A methionine on one strand of the DUF3887 domain-containing protein from Spirosoma pollinicola sat in the middle of the site where this nanobody (VHH) was modelled, within reach of all three CDRs. The structures and outcomes below are computed predictions, and none was checked by experiment.

Target: MNHTTLFLIAGLLAHVAQAQTFRASATNSKLDSLAKLAQRFTNNNQPDSLYALMGDDFKKAISMNRVKQVLRGINKEAGEWISLESQAVTGGVAHYKAVFKLMSFNFYISQDKQGKIYTYLFKPL

Starting nanobody: QVQLAESGGGLVQAGGSLRLSCAASGRTSSLNSMGWFRQAPGKERDFVAGINLNDGRTYYADSVKGRFTITRDNYKNTLYLQMDSLKPEDTAVYYCKGVKVKDFLIPFKSVWGQGTLVTVSS

This is the structural model for those sequences.
């Protein structure tokens, strides 16, 4: 075996590792972008825009009027959504610590095949 | 389940100080935030100061920033509002508020005290 064969093998492994890192980063970036849109629409009290991010399965369980009610409650009782602090991504679900002025939550978000919200959940710390 | 009782209001001269207290009783560990609001005659109830009970972060209405300080004594389950450099426009009934989150997507539950009157004379 010569040095040429060894270089080809090493080069292939580097490309595979880089491709996997890129796919993982792109998945996290898409969920981060979706979470930041939700944060912006929450802070701006835009329930119609937030509802438009939600997938069809989510909308079967949650109405527009319910989203309006939840957003009014958040704006009134929790205040400004200051930050999203990434914790983990497990099984396609991104977990953040969502820090608001008056309280903080564990926040979980995922997307469906169309890139719409499938999981959207605030839980107490 | 949670009861709030304010005290410490009264009449004070402009430039003076008062400290308001809000004693919390019942299932106080379930609260996610607490704060102070005030209502001047003929006006709506306005935010004064609040505290995030998860991390202790505080914030204030612009009109009171630098003059008022919110603190909490976890051992006594008491919220305080130290009010310094008082002005006649600070005259209002001051209310203590506690907020609980019951479930995800469930509306918040608020509890209010009965209020304590602060009168600042010129």

With each chain numbered sequentially, rather than by an antibody scheme, that methionine was M103. The binder's CDR1 and CDR2 lay along target F100 to S104, while CDR3 reached across to the helix bearing target V70, G73, I74 and E77.

## Mutant 1: S33P and K97R

The swaps under evaluation were S33P and K97R, and the result was predicted to be a far looser binder than the starting design. Binder S33 had rested against target L102, and binder K97 had formed a salt bridge with target E77. The mutant could not be placed reliably. Proline may have distorted CDR1, or arginine may have fitted poorly despite keeping the charge. Both swaps were dropped.

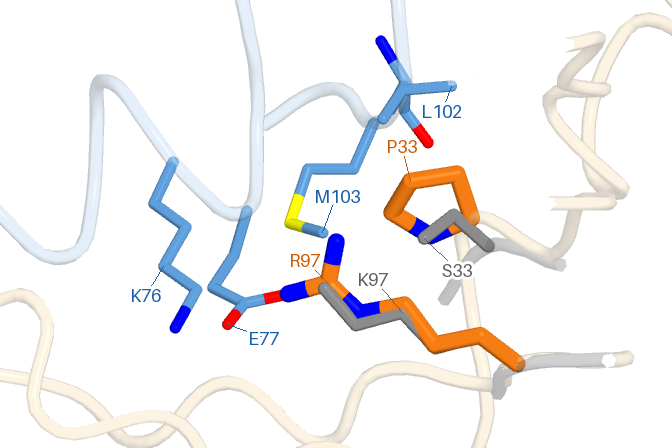
K97R and S33P laid onto the earlier pose, with old side chains gray, new ones orange, and target K76, E77, L102 and M103 blue. Dashes in these pictures mark polar contacts in a single prediction; the text counts only contacts that most of the models share.

## Mutant 2: N32V and D55H

When the binder carried N32V and D55H, its predicted affinity fell sharply. Binder N32 had contacted target M103, while D55 in CDR2 had only grazed target V99 and S104. No trustworthy pose emerged to show whether the branched valine or the histidine was at fault, and neither was kept.

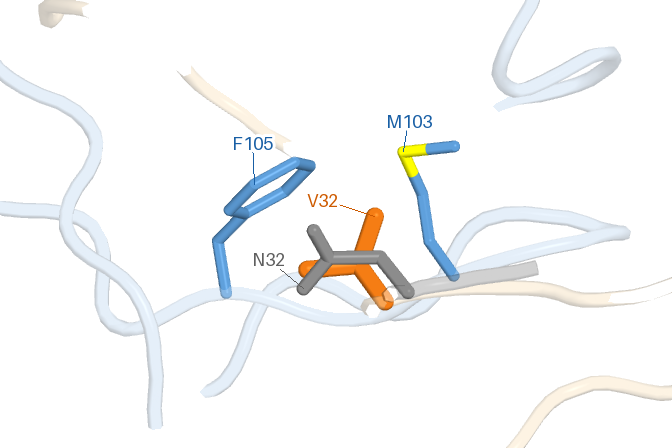
N32V beside target M103 and F105.

## Mutant 3: N32Y

N32Y weakened predicted binding. The binding mode became uncertain, but a plausible reading was that an aromatic ring needed more room than asparagine had occupied beside target M103. The starting design remained the current lead.

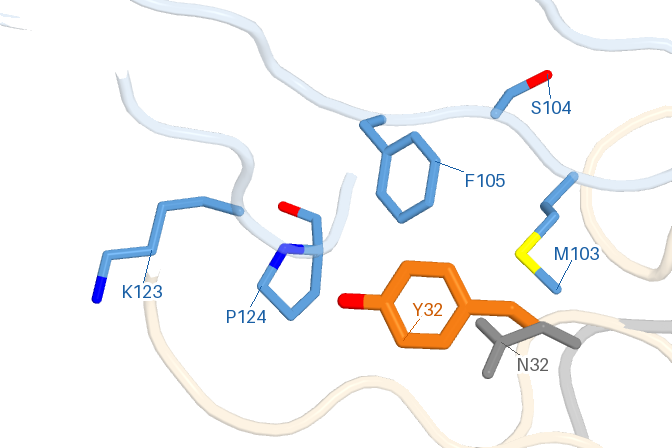
N32Y with target M103, S104, F105, K123 and P124.

## Mutant 4: N54I and Y59W

Taken as a whole, the N54I and Y59W mutant was expected to bind far less tightly than the current lead. In CDR2, N54 had hydrogen bonded to the backbone of target S104 and touched target L125, while Y59 had leaned on target K101. Isoleucine's side chain cannot make that bond, and tryptophan adds bulk, so either could have hurt. The pair gave no dependable pose and was discarded.

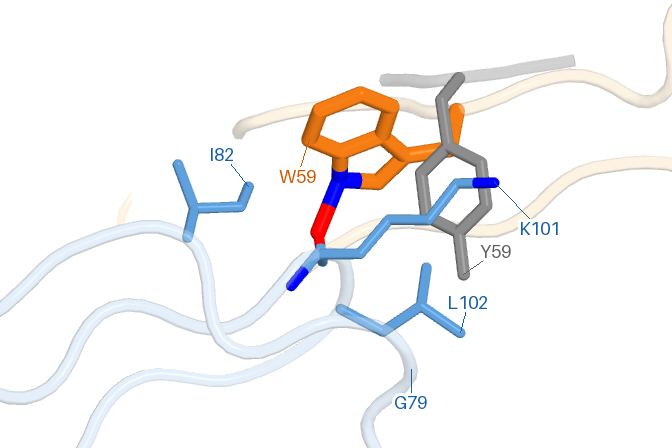
Y59W near target G79, I82, K101 and L102.

## Mutant 5: S33G and L105I

Modelled engagement of the target by the S33G and L105I mutant waned steeply. Binder S33 had met target L102, and L105 in CDR3 had met target I62 and V70. Glycine may have loosened CDR1, or isoleucine's earlier branch may have suited the hydrophobic patch less well. The new contacts could not be established, and the lead stood.

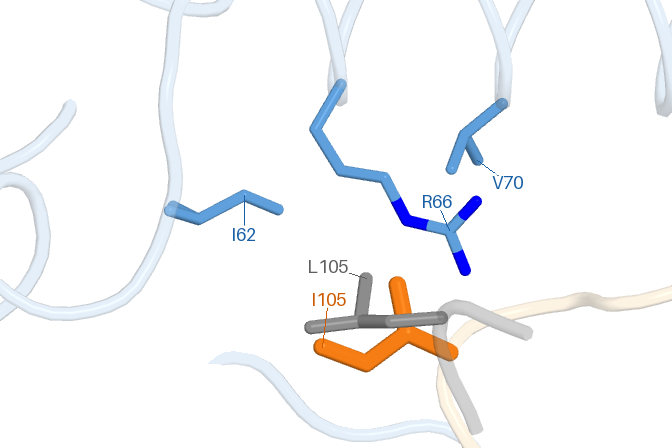
L105I with target I62, R66 and V70.

## Mutant 6: Y59V

Following Y59V, predicted binding was enhanced. Valine kept the tyrosine's contact with target K101 and added target L102. Binder R57 settled against target I82 and K101, and binder N52 gained a hydrogen bond to the backbone of target M103, although binder S110 lost its bond to target E77. The smaller side chain probably let CDR2 sit closer. This became the current lead.

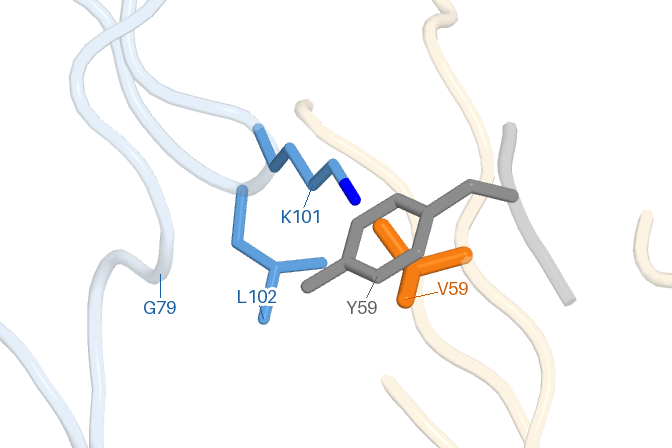
Y59V beside target G79, K101 and L102.

## Mutant 7: N32A

Next under evaluation was N32A, which gave a tighter predicted binder than the current lead. Alanine touched target M103 just as asparagine had, so the contacts did not explain the gain. A preference for a small side chain would fit the earlier tyrosine and valine results. N32A was carried forward with Y59V.

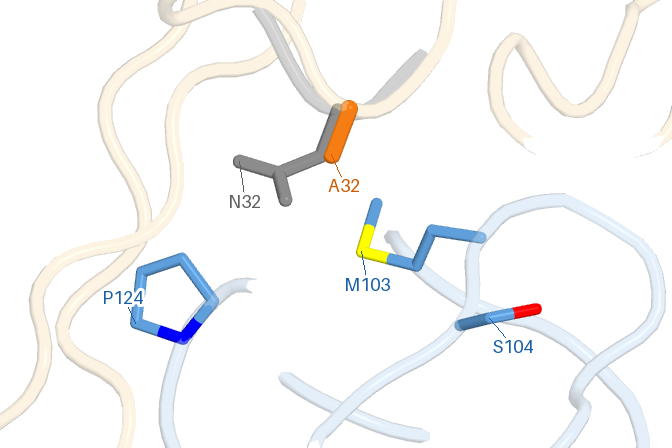
N32A with target M103, S104 and P124.

## Mutant 8: R57S

With R57S in the binder, computed affinity fell. Arginine had lain against target I82 and K101, whereas serine merely skimmed that lysine. Arginine's long stem offers packing surface, and serine was probably too short to replace it. Binder R57 stayed.

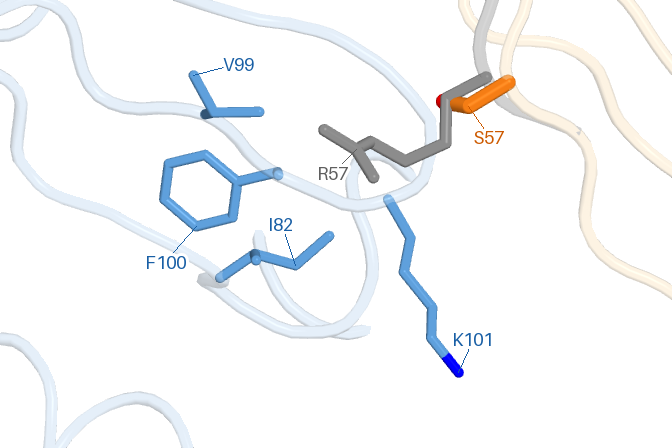
R57S near target I82, V99, F100 and K101.

## Mutant 9: N52Y and F108Y

N52Y and F108Y together greatly weakened predicted binding. Binder N52 had hydrogen bonded to target S104 and the backbone of target F100, tucked against target L102 and M103. Binder F108 had nestled among target G73, I74, E77, M103 and F105. Both swaps enlarged closely surrounded residues, so crowding was plausible, though no reliable pose confirmed it. Neither was retained.

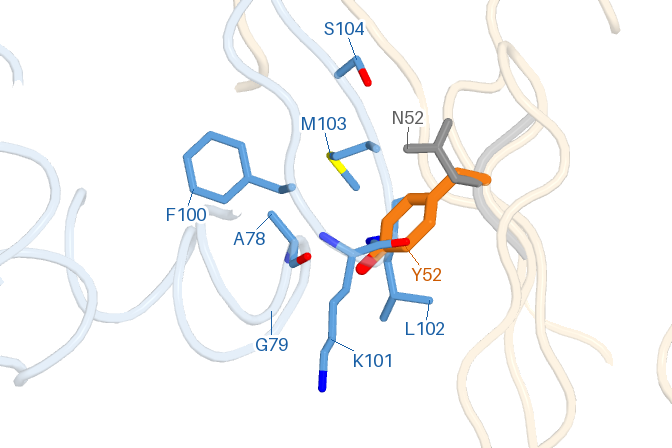
N52Y laid onto the earlier pose, with target A78, G79 and F100 to S104.

## Mutant 10: F104L and F108Y

Taken as a pair, F104L and F108Y were expected to make binding far looser than in the current lead. Binder F104 had held no stable contact, and leucine only brushed target L121 and F122. Tyrosine at 108 kept target G73 and E77 but lost I74, M103 and F105, suggesting that its hydroxyl was unwelcome among those nonpolar side chains. Binder A32 and V101 also left target M103. Gains elsewhere, including binder I106 against target R66, did not compensate, and the pair was dropped.

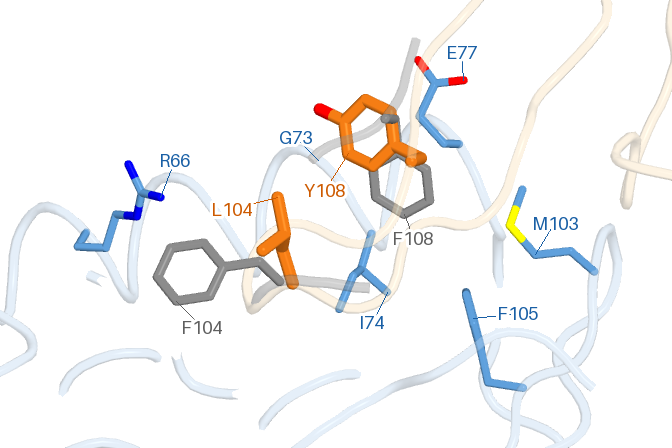
F108Y and F104L with target R66, G73, I74, E77, M103 and F105.

## Mutant 11: I106L and F108Y

Predicted engagement by the I106L and F108Y mutant waned. Binder position 106 traded target F105 and F122 for V70. The tyrosine held on to target M103 this time, but again lost target I74 and F105. That repeated loss cast suspicion on F108Y, although it was never tested alone. The lead was unchanged.

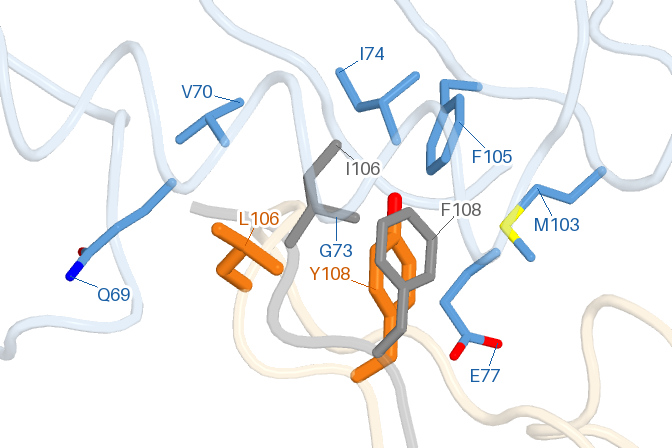
F108Y and I106L with target V70, G73, I74, E77, M103 and F105.

## Mutant 12: V59G and F104E

After V59G and F104E, modelled binding was enhanced. Glycine largely gave up valine's contacts with target K101 and L102, but binder framework residue F47 now met that leucine. Binder S33 exchanged packing against the same leucine for a hydrogen bond to its backbone. Binder E104, like the phenylalanine, had no lasting partner, yet its neighbour D103 gained a salt bridge with target K123, while binder V101 lost target M103. The benefit thus seemed indirect and could not be assigned to either swap. Both joined the lead.

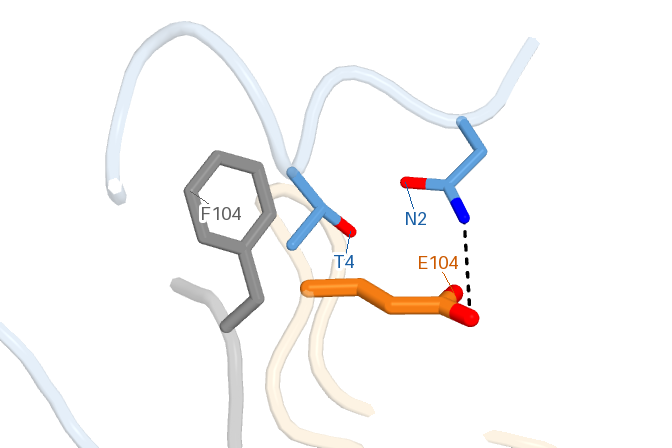
F104E, with the old binder laid onto the new pose and target N2 and T4 drawn.

## Mutant 13: G50K and L105T

Here G50K and L105T were evaluated, and the resulting binder was predicted to be much looser than the current lead. Binder G50 had been at the edge of contact with target L102, where a lysine may not have fitted. Binder L105 had touched target I62, a less natural partner for short, polar threonine. Without a credible pose these remained guesses, and both swaps were set aside.

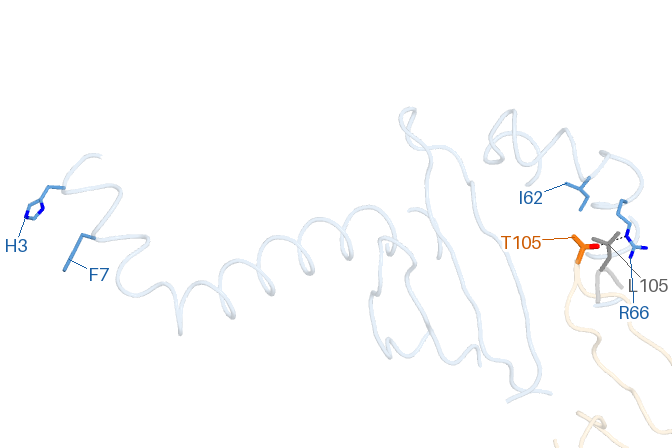
L105T with target H3, F7, I62 and R66.

## Mutant 14: I106P

Once the binder carried I106P, its predicted affinity rose. Proline made only glancing contact with target R66, where isoleucine had rested, and binder L105 shifted from target I62 to V70. Since proline restricts the backbone, it may have held CDR3 in a shape suited to the helix. The swap was kept.

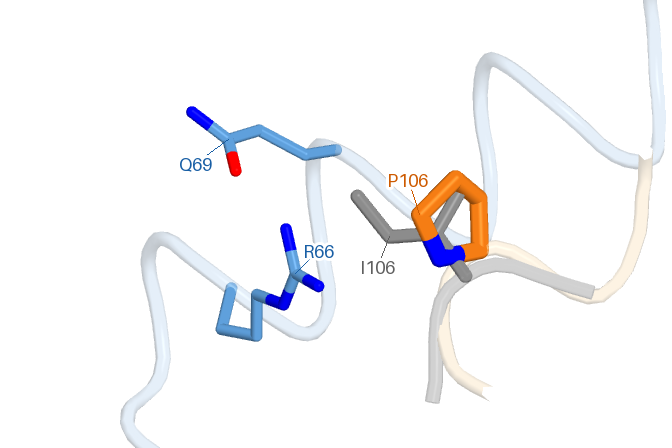
I106P beside target R66 and Q69.

## Mutant 15: N52M

N52M severely weakened computed binding. Binder N52 had hydrogen bonded to target S104 and the backbones of target F100 and M103. Methionine lacks the amide that can both donate and accept such bonds, which likely explained why no convincing pose was found. The asparagine stayed.

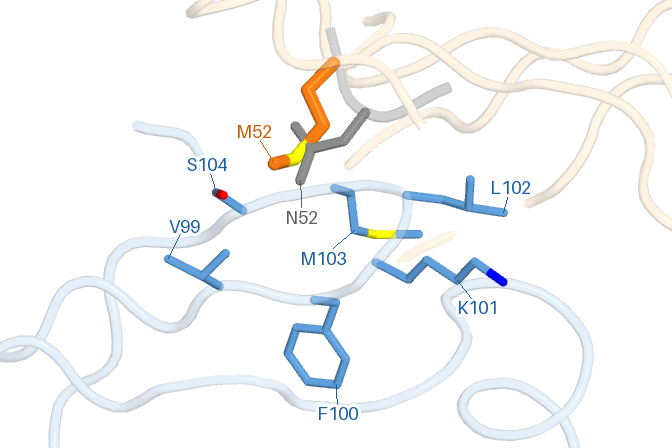
N52M with target V99 through S104.

## The overall best and what the target favored

The best design was mutant 14, which carried N32A, Y59G, F104E and I106P and was predicted to bind far better than the start.

Final nanobody: QVQLAESGGGLVQAGGSLRLSCAASGRTSSLASMGWFRQAPGKERDFVAGINLNDGRTGYADSVKGRFTITRDNYKNTLYLQMDSLKPEDTAVYYCKGVKVKDELPPFKSVWGQGTLVTVSS

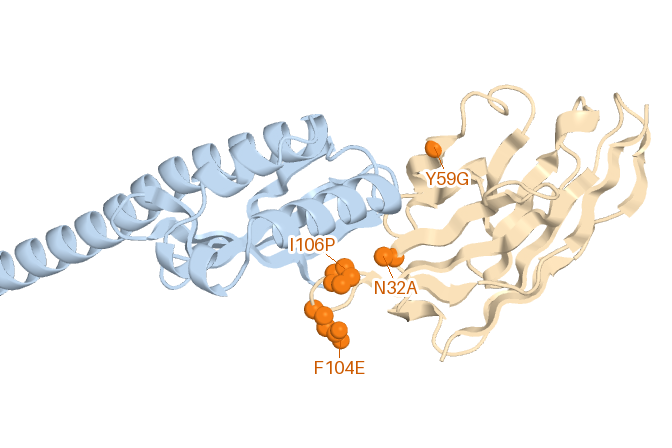
The final complex, with the target pale blue, the binder pale orange and side chains that differ from the start as orange spheres.

Along the target's F100 to S104 stretch, the predictions favored a compact hydrogen-bonding asparagine at binder position 52, a long arginine at 57 reaching target I82 and K101, and small residues at 32 and 59. Single swaps supported each of these, as they did proline at 106 in CDR3.

Less directly, contacts and paired swaps favored phenylalanine at binder 108, between the target helix and M103, and leucine at binder 105 against target V70. The best model also had binder S33 and N54 making hydrogen bonds, binder F47 covering target L102, and salt bridges from binder K97 to target E77 and binder D103 to target K123.

The predictions argued against bulk at binder 32, losing the amide at 52, shortening 57 and, probably, adding a hydroxyl at 108. Overall they favored keeping the close-fitting anchors while trimming or stiffening the positions around them.